Biochemist: The target is an MmcQ/YjbR family DNA-binding protein from Eubacteriales: MKYEWLDEYLLSLPGAEKDYKPEWAWFRYMIRGKLFAAVCSPRGMKDAAYNGHDLVNLKCGPAEAELLRAQHPEILPGFYCDKRLWIACLLDGALPDRVLRDLCANSHRLVLEKLPKYVQREILGE

The starting design is a 93-residue minibinder: MLKKRKFSLDNAIDYFDEISADPSKAEEIIEFLRFLIKEVSKMKSKIAKKLVKEARKALKIMKKGVKKGDGDLIDEAYSKLSSVEQLYEELVE

Predicted starting complex, target first:
């Protein structure tokens, strides 16, 4: 994996908790049980674009997701996710660190803002 | 009766958002799709009929994918779920 900072950065985001699901070999990053990032390494899929890569699934707005996939060959539709609302960023490509950081932060924000306001305030320490 | 149906539709939208990823929620997705098929089948519109058809496909694929541990089927089920959500958004516009 090229982005050694990824795990630490995801866990630094407010309210982030990590677990592992062995049934599908996912590392999940969640806010109050709601997924905002998932790291996995697909093998044996019919769509070879996923195979042999570490990737991170991130939530994204549907219009932005289309633009990102058009601009970056390393960005695919989300893996084991809603293909309109999630992207998969390959972790062995040329995606700049700042772009990946911004996508992680945006995924976290999209999930956080759907929580009740009082929960958001608890998470942010407000 | 109208209050009950209105309330159920609002809960369905929230639940779509909650289940958009994470295959560990497969049993919840299966139960939700059964609920959608049952409720939307009562409706007569062209969009409602198309939604039920797509929801039945998603349900069948997800059940098979989970039972067999087949990642291709699970990923395909999520693609079908996306189509179901789009049709649901059109239905309740």

How does it sit?

Structural biologist: Its first and fourth helices, and the loop after the first, meet the target around Tyr80 to Trp86. Binder Pro23 nestles among target aromatic rings, while acidic side chains pair with target lysines and arginines. The structures and outcomes we discuss are all predictions, untested by experiment. Each step alters the template, the best binder so far.

Biochemist: Take Pro23→Trp with Asp75→Gln. The proline touches target Trp24, Trp26 and Tyr80; the aspartate binds target Tyr80's backbone and pairs with Lys83.

Structural biologist: The pair is predicted to destabilize the complex greatly, and no reliable pose emerges. Added bulk or lost charge could be responsible.

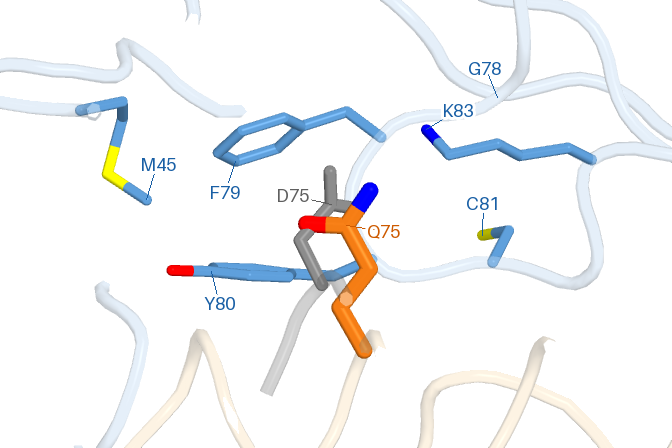
Asp75→Gln near target Tyr80 and Lys83, with the old side chain gray, the new one orange and target residues blue. Only one of the repeated predictions is pictured each time, with dashes for its possible hydrogen bonds; the description keeps to bonds found in a majority of the models.

Biochemist: What about Asp72→Glu with Asp75→Tyr? Asp72 rests against target Met45 and Lys46, hydrogen-bonding to the latter's backbone.

Structural biologist: That comes out far behind in the prediction, with no dependable placement. Tyrosine cannot keep the salt bridge to target Lys83, but either substitution may be to blame.

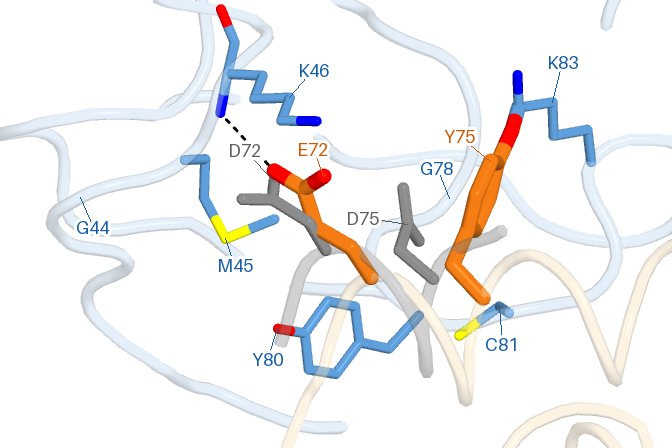
Asp72→Glu and Asp75→Tyr beside target Met45, Lys46, Tyr80 and Lys83.

Biochemist: And Asp17→Leu with Ala21→Val? Asp17 pairs with target Lys59; Ala21 lies against target Cys81 and Trp86.

Structural biologist: By the model, it is much less likely to bind, and its position is uncertain. Leucine forfeits a charge and valine may crowd a snug site; their effects can't be separated.

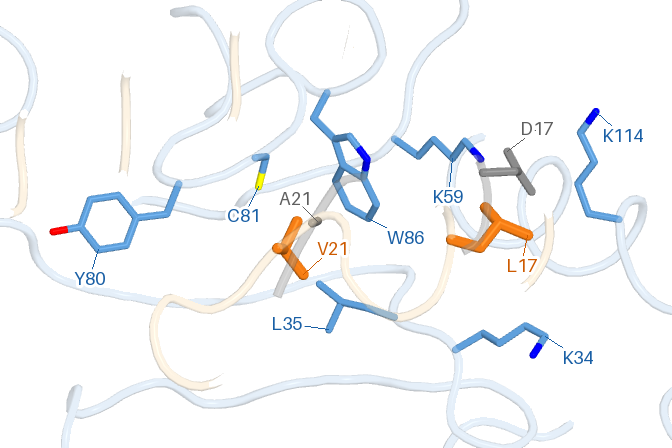
Asp17→Leu and Ala21→Val near target Lys59, Cys81 and Trp86.

Biochemist: What does Pro23→Trp do alone, among those target rings?

Structural biologist: It falls far behind in the prediction, again without a trustworthy pose. Proline's compact ring probably fits where an indole cannot, and may also brace the loop.

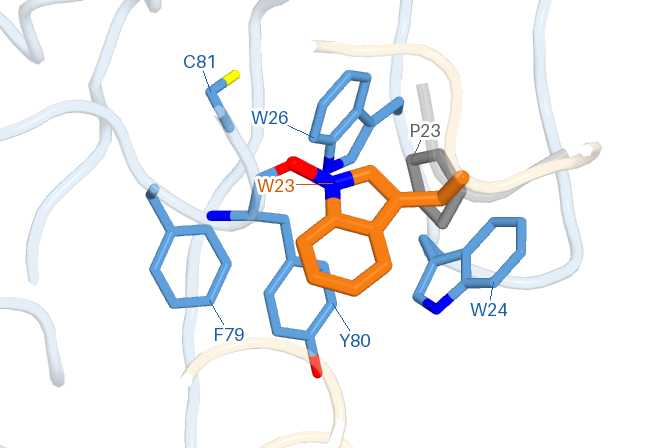
Pro23→Trp among target Trp24, Trp26 and Tyr80.

Biochemist: Consider Ser20→Glu. The serine hydrogen-bonds to target Trp86, and its backbone to that of target Asp82.

Structural biologist: Binding becomes much less likely, by the model, which finds no convincing arrangement. A longer, negative side chain may sit badly so near target Asp82.

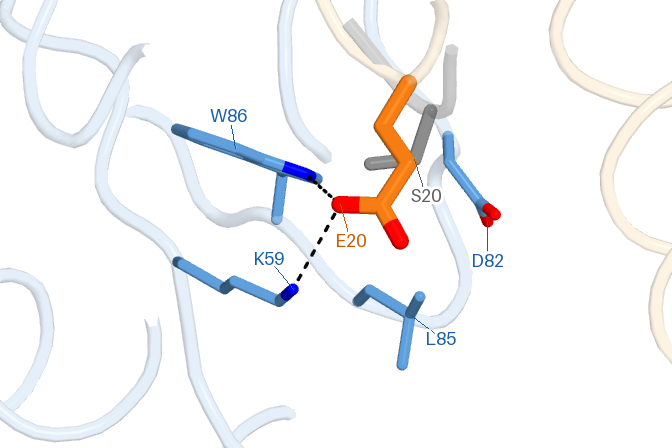
Ser20→Glu near target Asp82 and Trp86.

Biochemist: Does Asp72→Gly matter, given the aspartate's contacts with target Met45 and Lys46?

Structural biologist: It is predicted to destabilize the complex. Glycine only grazes Met45, and binder Asp22 and Ser24 lose target Arg28. A side chain here seems to help seat the binder.

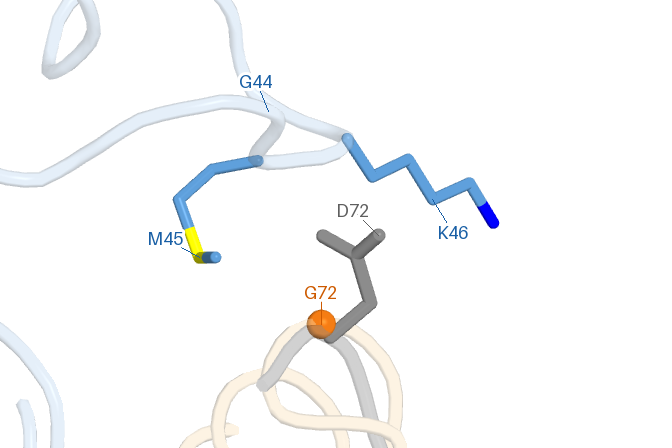
Asp72→Gly beside target Met45 and Lys46.

Biochemist: And Asp72→Asn, against the same target loop?

Structural biologist: That comes out ahead in the prediction and becomes the template. Asparagine keeps the packing and hydrogen-bonds to the backbone of both target Gly44 and Lys46. Its amide can donate hydrogen bonds as well as accept them, which may suit exposed backbone.

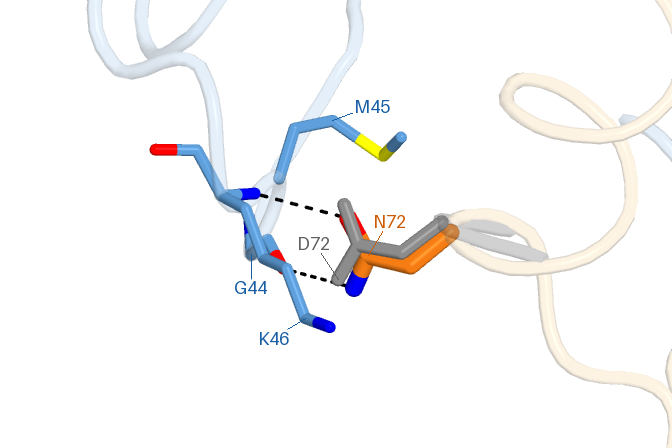
Asp72→Asn beside target Gly44, Met45 and Lys46.

Biochemist: How does Pro23→Leu fare among target Trp24, Trp26 and Tyr80?

Structural biologist: It is predicted to destabilize the complex severely. Leucine touches Trp24 and Tyr80 but misses Trp26, and binder Ile74 loses Tyr80. Proline's shape apparently matters more than hydrophobicity alone.

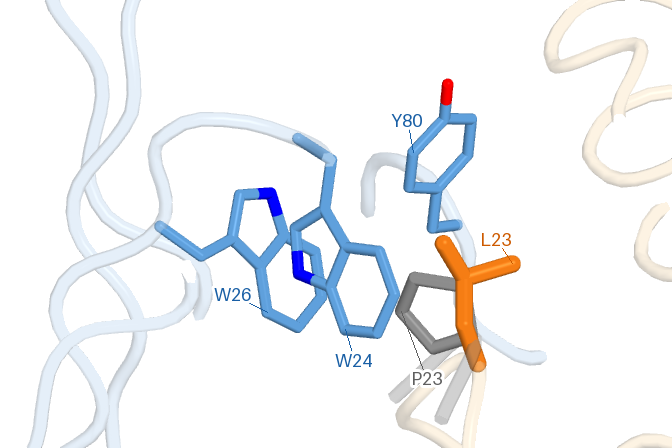
Pro23→Leu among target Trp24, Trp26 and Tyr80.

Biochemist: Now Asp75→Glu with Glu85→Thr. Asp75 holds target Tyr80 and Lys83; Glu85 pairs with target Arg84 but lies near the negative Asp82.

Structural biologist: Together they are predicted to stabilize the complex, and both are kept. Glu75 retains the aspartate's contacts and also reaches target Met45 and Phe79. Thr85 hydrogen-bonds to target Asp82. Extra reach, relieved repulsion or both could explain the gain.

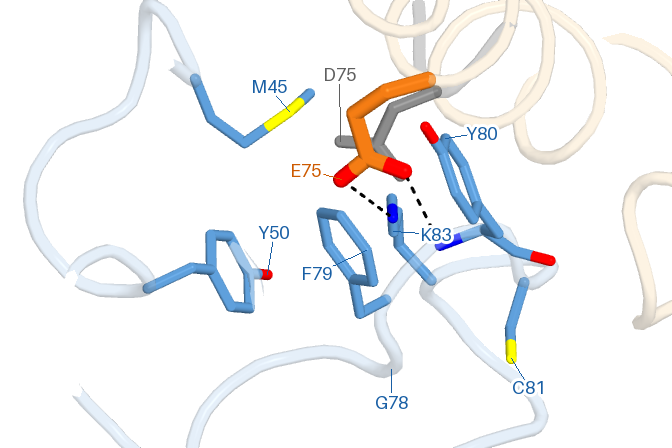
Asp75→Glu near target Met45, Phe79, Tyr80 and Lys83.

Biochemist: What of Ser24→Ala? The serine hydrogen-bonds to target Arg28.

Structural biologist: The design is less likely to bind, by the model. Alanine merely brushes target Trp24 and Arg28, so the hydroxyl probably contributes.

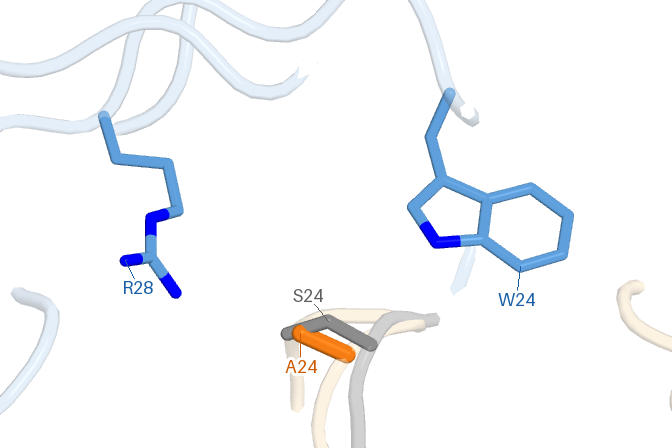
Ser24→Ala near target Trp24 and Arg28.

Biochemist: And Asp22→Ile? The aspartate touches target Trp26, pairs with Arg28 and makes a backbone hydrogen bond with Tyr80.

Structural biologist: The prediction puts it far behind. Isoleucine makes no lasting target contact, suggesting that a hydrocarbon cannot replace the charge facing Arg28.

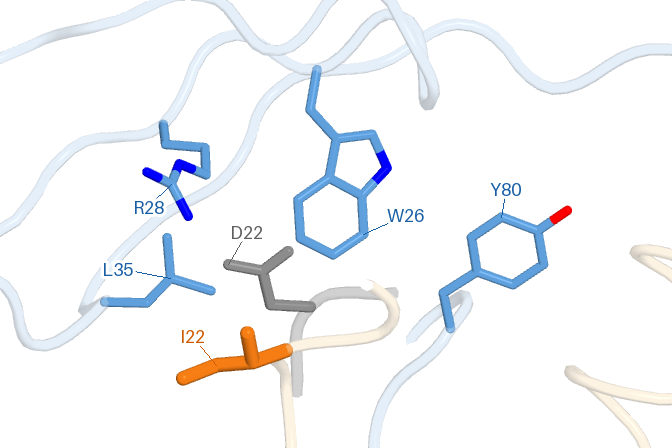
Asp22→Ile near target Trp26, Arg28 and Tyr80.

Biochemist: Take Asp17→Glu, where the aspartate pairs with target Lys59.

Structural biologist: This is more likely to bind, by the model, and joins the template. Glutamate pairs with target Arg84 instead and lies against Leu85, while binder Asp14 meets target Lys114. Some hydrogen bonds disappear, including binder Ser20's to target Trp86, but the longer reach seems to compensate.

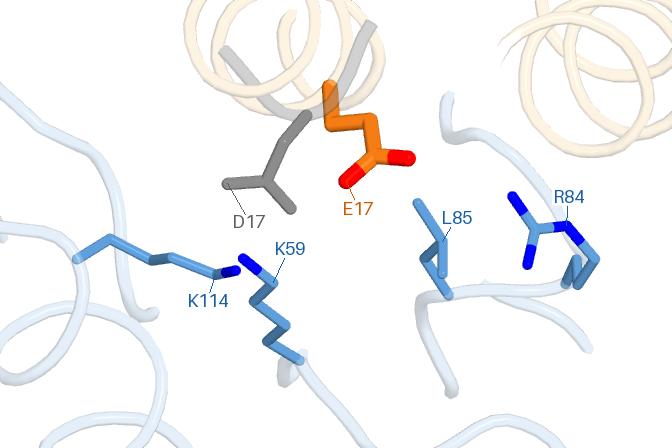
Asp17→Glu near target Lys59, Arg84, Leu85 and Lys114.

Biochemist: What about Glu18→Met with Ser79→Ala? Glu18 forms a salt bridge with target Lys34, and Ser79 touches target Lys83.

Structural biologist: A large destabilization of the complex is predicted. Ala79 still touches Lys83, but Met18 finds no steady partner and binder Glu17 loses target Arg84. The missing charge is the likelier cause, though it isn't isolated.

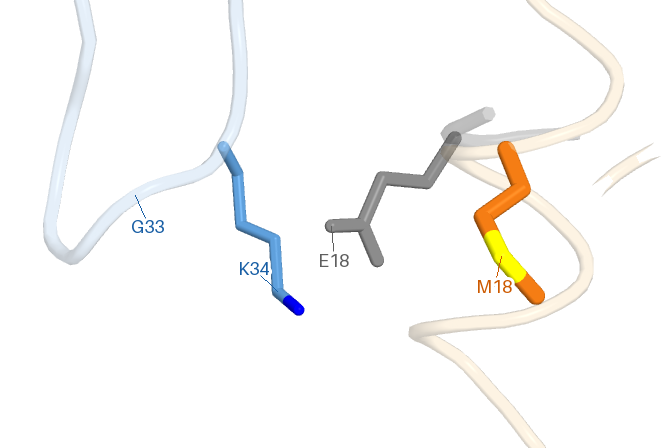
Glu18→Met beside target Gly33 and Lys34.

Biochemist: And Ser79→Trp, at that contact with target Lys83?

Structural biologist: It comes out behind in the prediction. Tryptophan adds target Pro77, but binder Glu17 trades target Arg84 for Lys114. The bulk may shift the whole binder.

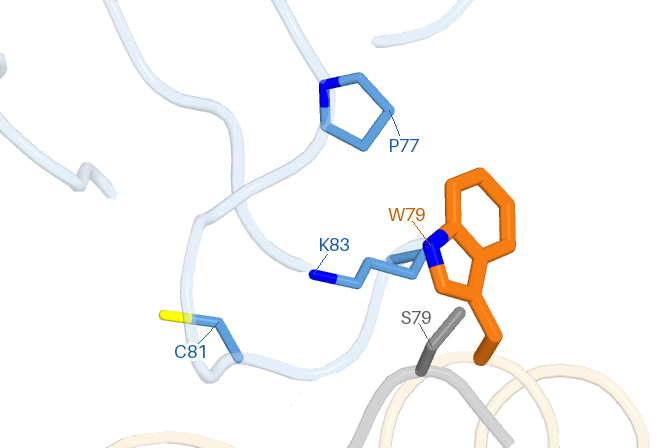
Ser79→Trp near target Pro77 and Lys83.

Biochemist: Consider Tyr78→Phe with Glu89→Asp. Tyr78 leans on target Tyr80 and Cys81; Glu89 pairs with target Arg84.

Structural biologist: They come out about level in the prediction, so the template stands. Both sets of contacts survive, suggesting that a ring and a negative charge are the essentials.

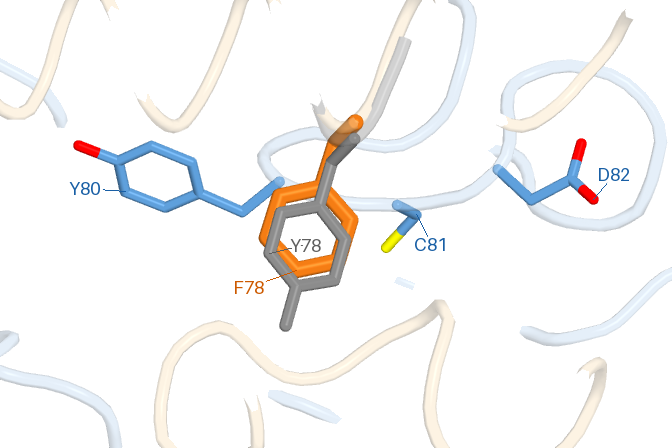
Tyr78→Phe beside target Tyr80 and Cys81.

Biochemist: What does Glu75→Lys do? The glutamate contacts target Met45, Phe79, Tyr80 and Lys83.

Structural biologist: It leaves the design far less likely to bind, by the model, with no credible pose. Lysine probably repels target Lys83 and cannot accept a backbone hydrogen bond.

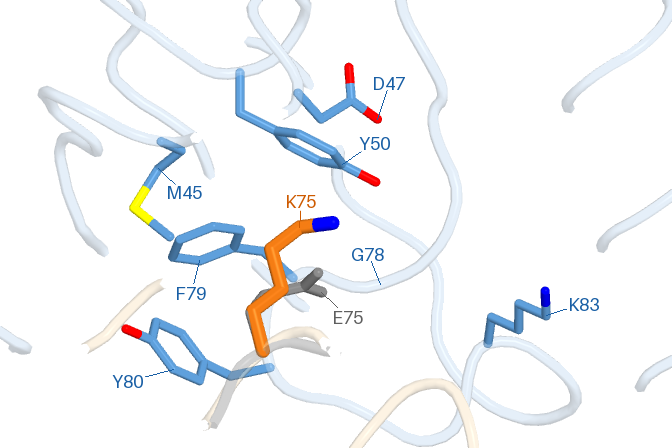
Glu75→Lys near target Met45, Tyr80 and Lys83.

Biochemist: And Ser20→Glu on this template, where serine makes just the backbone bond to target Asp82?

Structural biologist: It again lands far behind in the prediction. Glutamate keeps that bond and gains target Lys59 and Trp86, yet binder Asp14 loses target Lys114 and Glu17 loses target Arg84. Accommodating it may disturb its neighbors, though the contacts don't fully explain so large a drop.

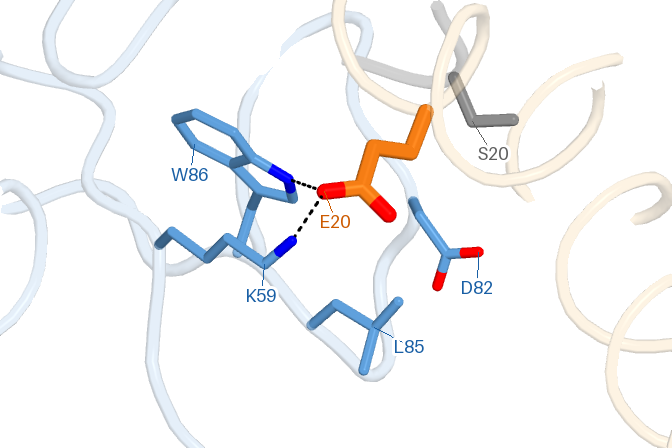
Ser20→Glu near target Lys59, Asp82 and Trp86.

Biochemist: How about Ser82→Trp? The serine only skims target Asp82, Lys83 and Arg84.

Structural biologist: That is predicted to destabilize the complex substantially. Tryptophan reaches target Arg69, Pro77, Lys83 and Arg84, but binder Ala21 loses target Cys81 and Asp14 its packing against target Lys114. It may wedge the first helix away.

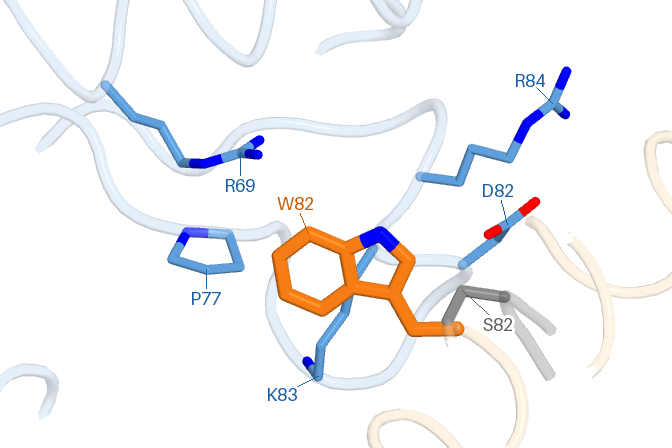
Ser82→Trp near target Arg69, Pro77, Lys83 and Arg84.

Biochemist: Which design is best overall?

Structural biologist: The one carrying Asp17→Glu, Asp72→Asn, Asp75→Glu and Glu85→Thr. It comes out far ahead of the start in the prediction, with a confidently modelled interface: MLKKRKFSLDNAIDYFEEISADPSKAEEIIEFLRFLIKEVSKMKSKIAKKLVKEARKALKIMKKGVKKGDGNLIEEAYSKLSSVTQLYEELVE

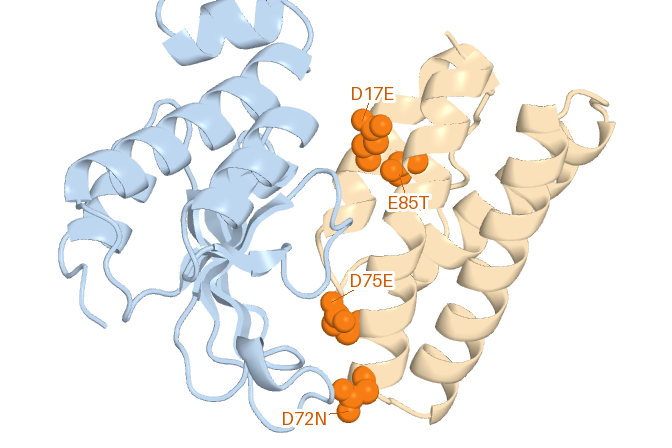
The final complex, with the target pale blue, the binder pale orange and side chains that differ from the start as orange spheres.

Biochemist: So what does this target want from a binder?

Structural biologist: The predictions favor a compact core: binder Pro23 among target Trp24, Trp26 and Tyr80, a small residue at 21, and an aromatic ring at 78. Around it they favor binder acids facing target bases: Glu17 and an acid at 89 for Arg84, Glu18 for Lys34, Asp22 for Arg28, and Glu75 for Lys83. Neutral polar groups suit the binder's other sites, with Ser24 at target Arg28, Asn72 at the backbone around Lys46, and Thr85 at Asp82, though Glu75 and Thr85 are only assessed together.

They disfavor replacing Pro23 with larger hydrophobic residues, stripping or reversing those acidic charges, and putting glutamate at binder position 20 or tryptophan at 79 or 82, where new contacts come at the expense of existing ones.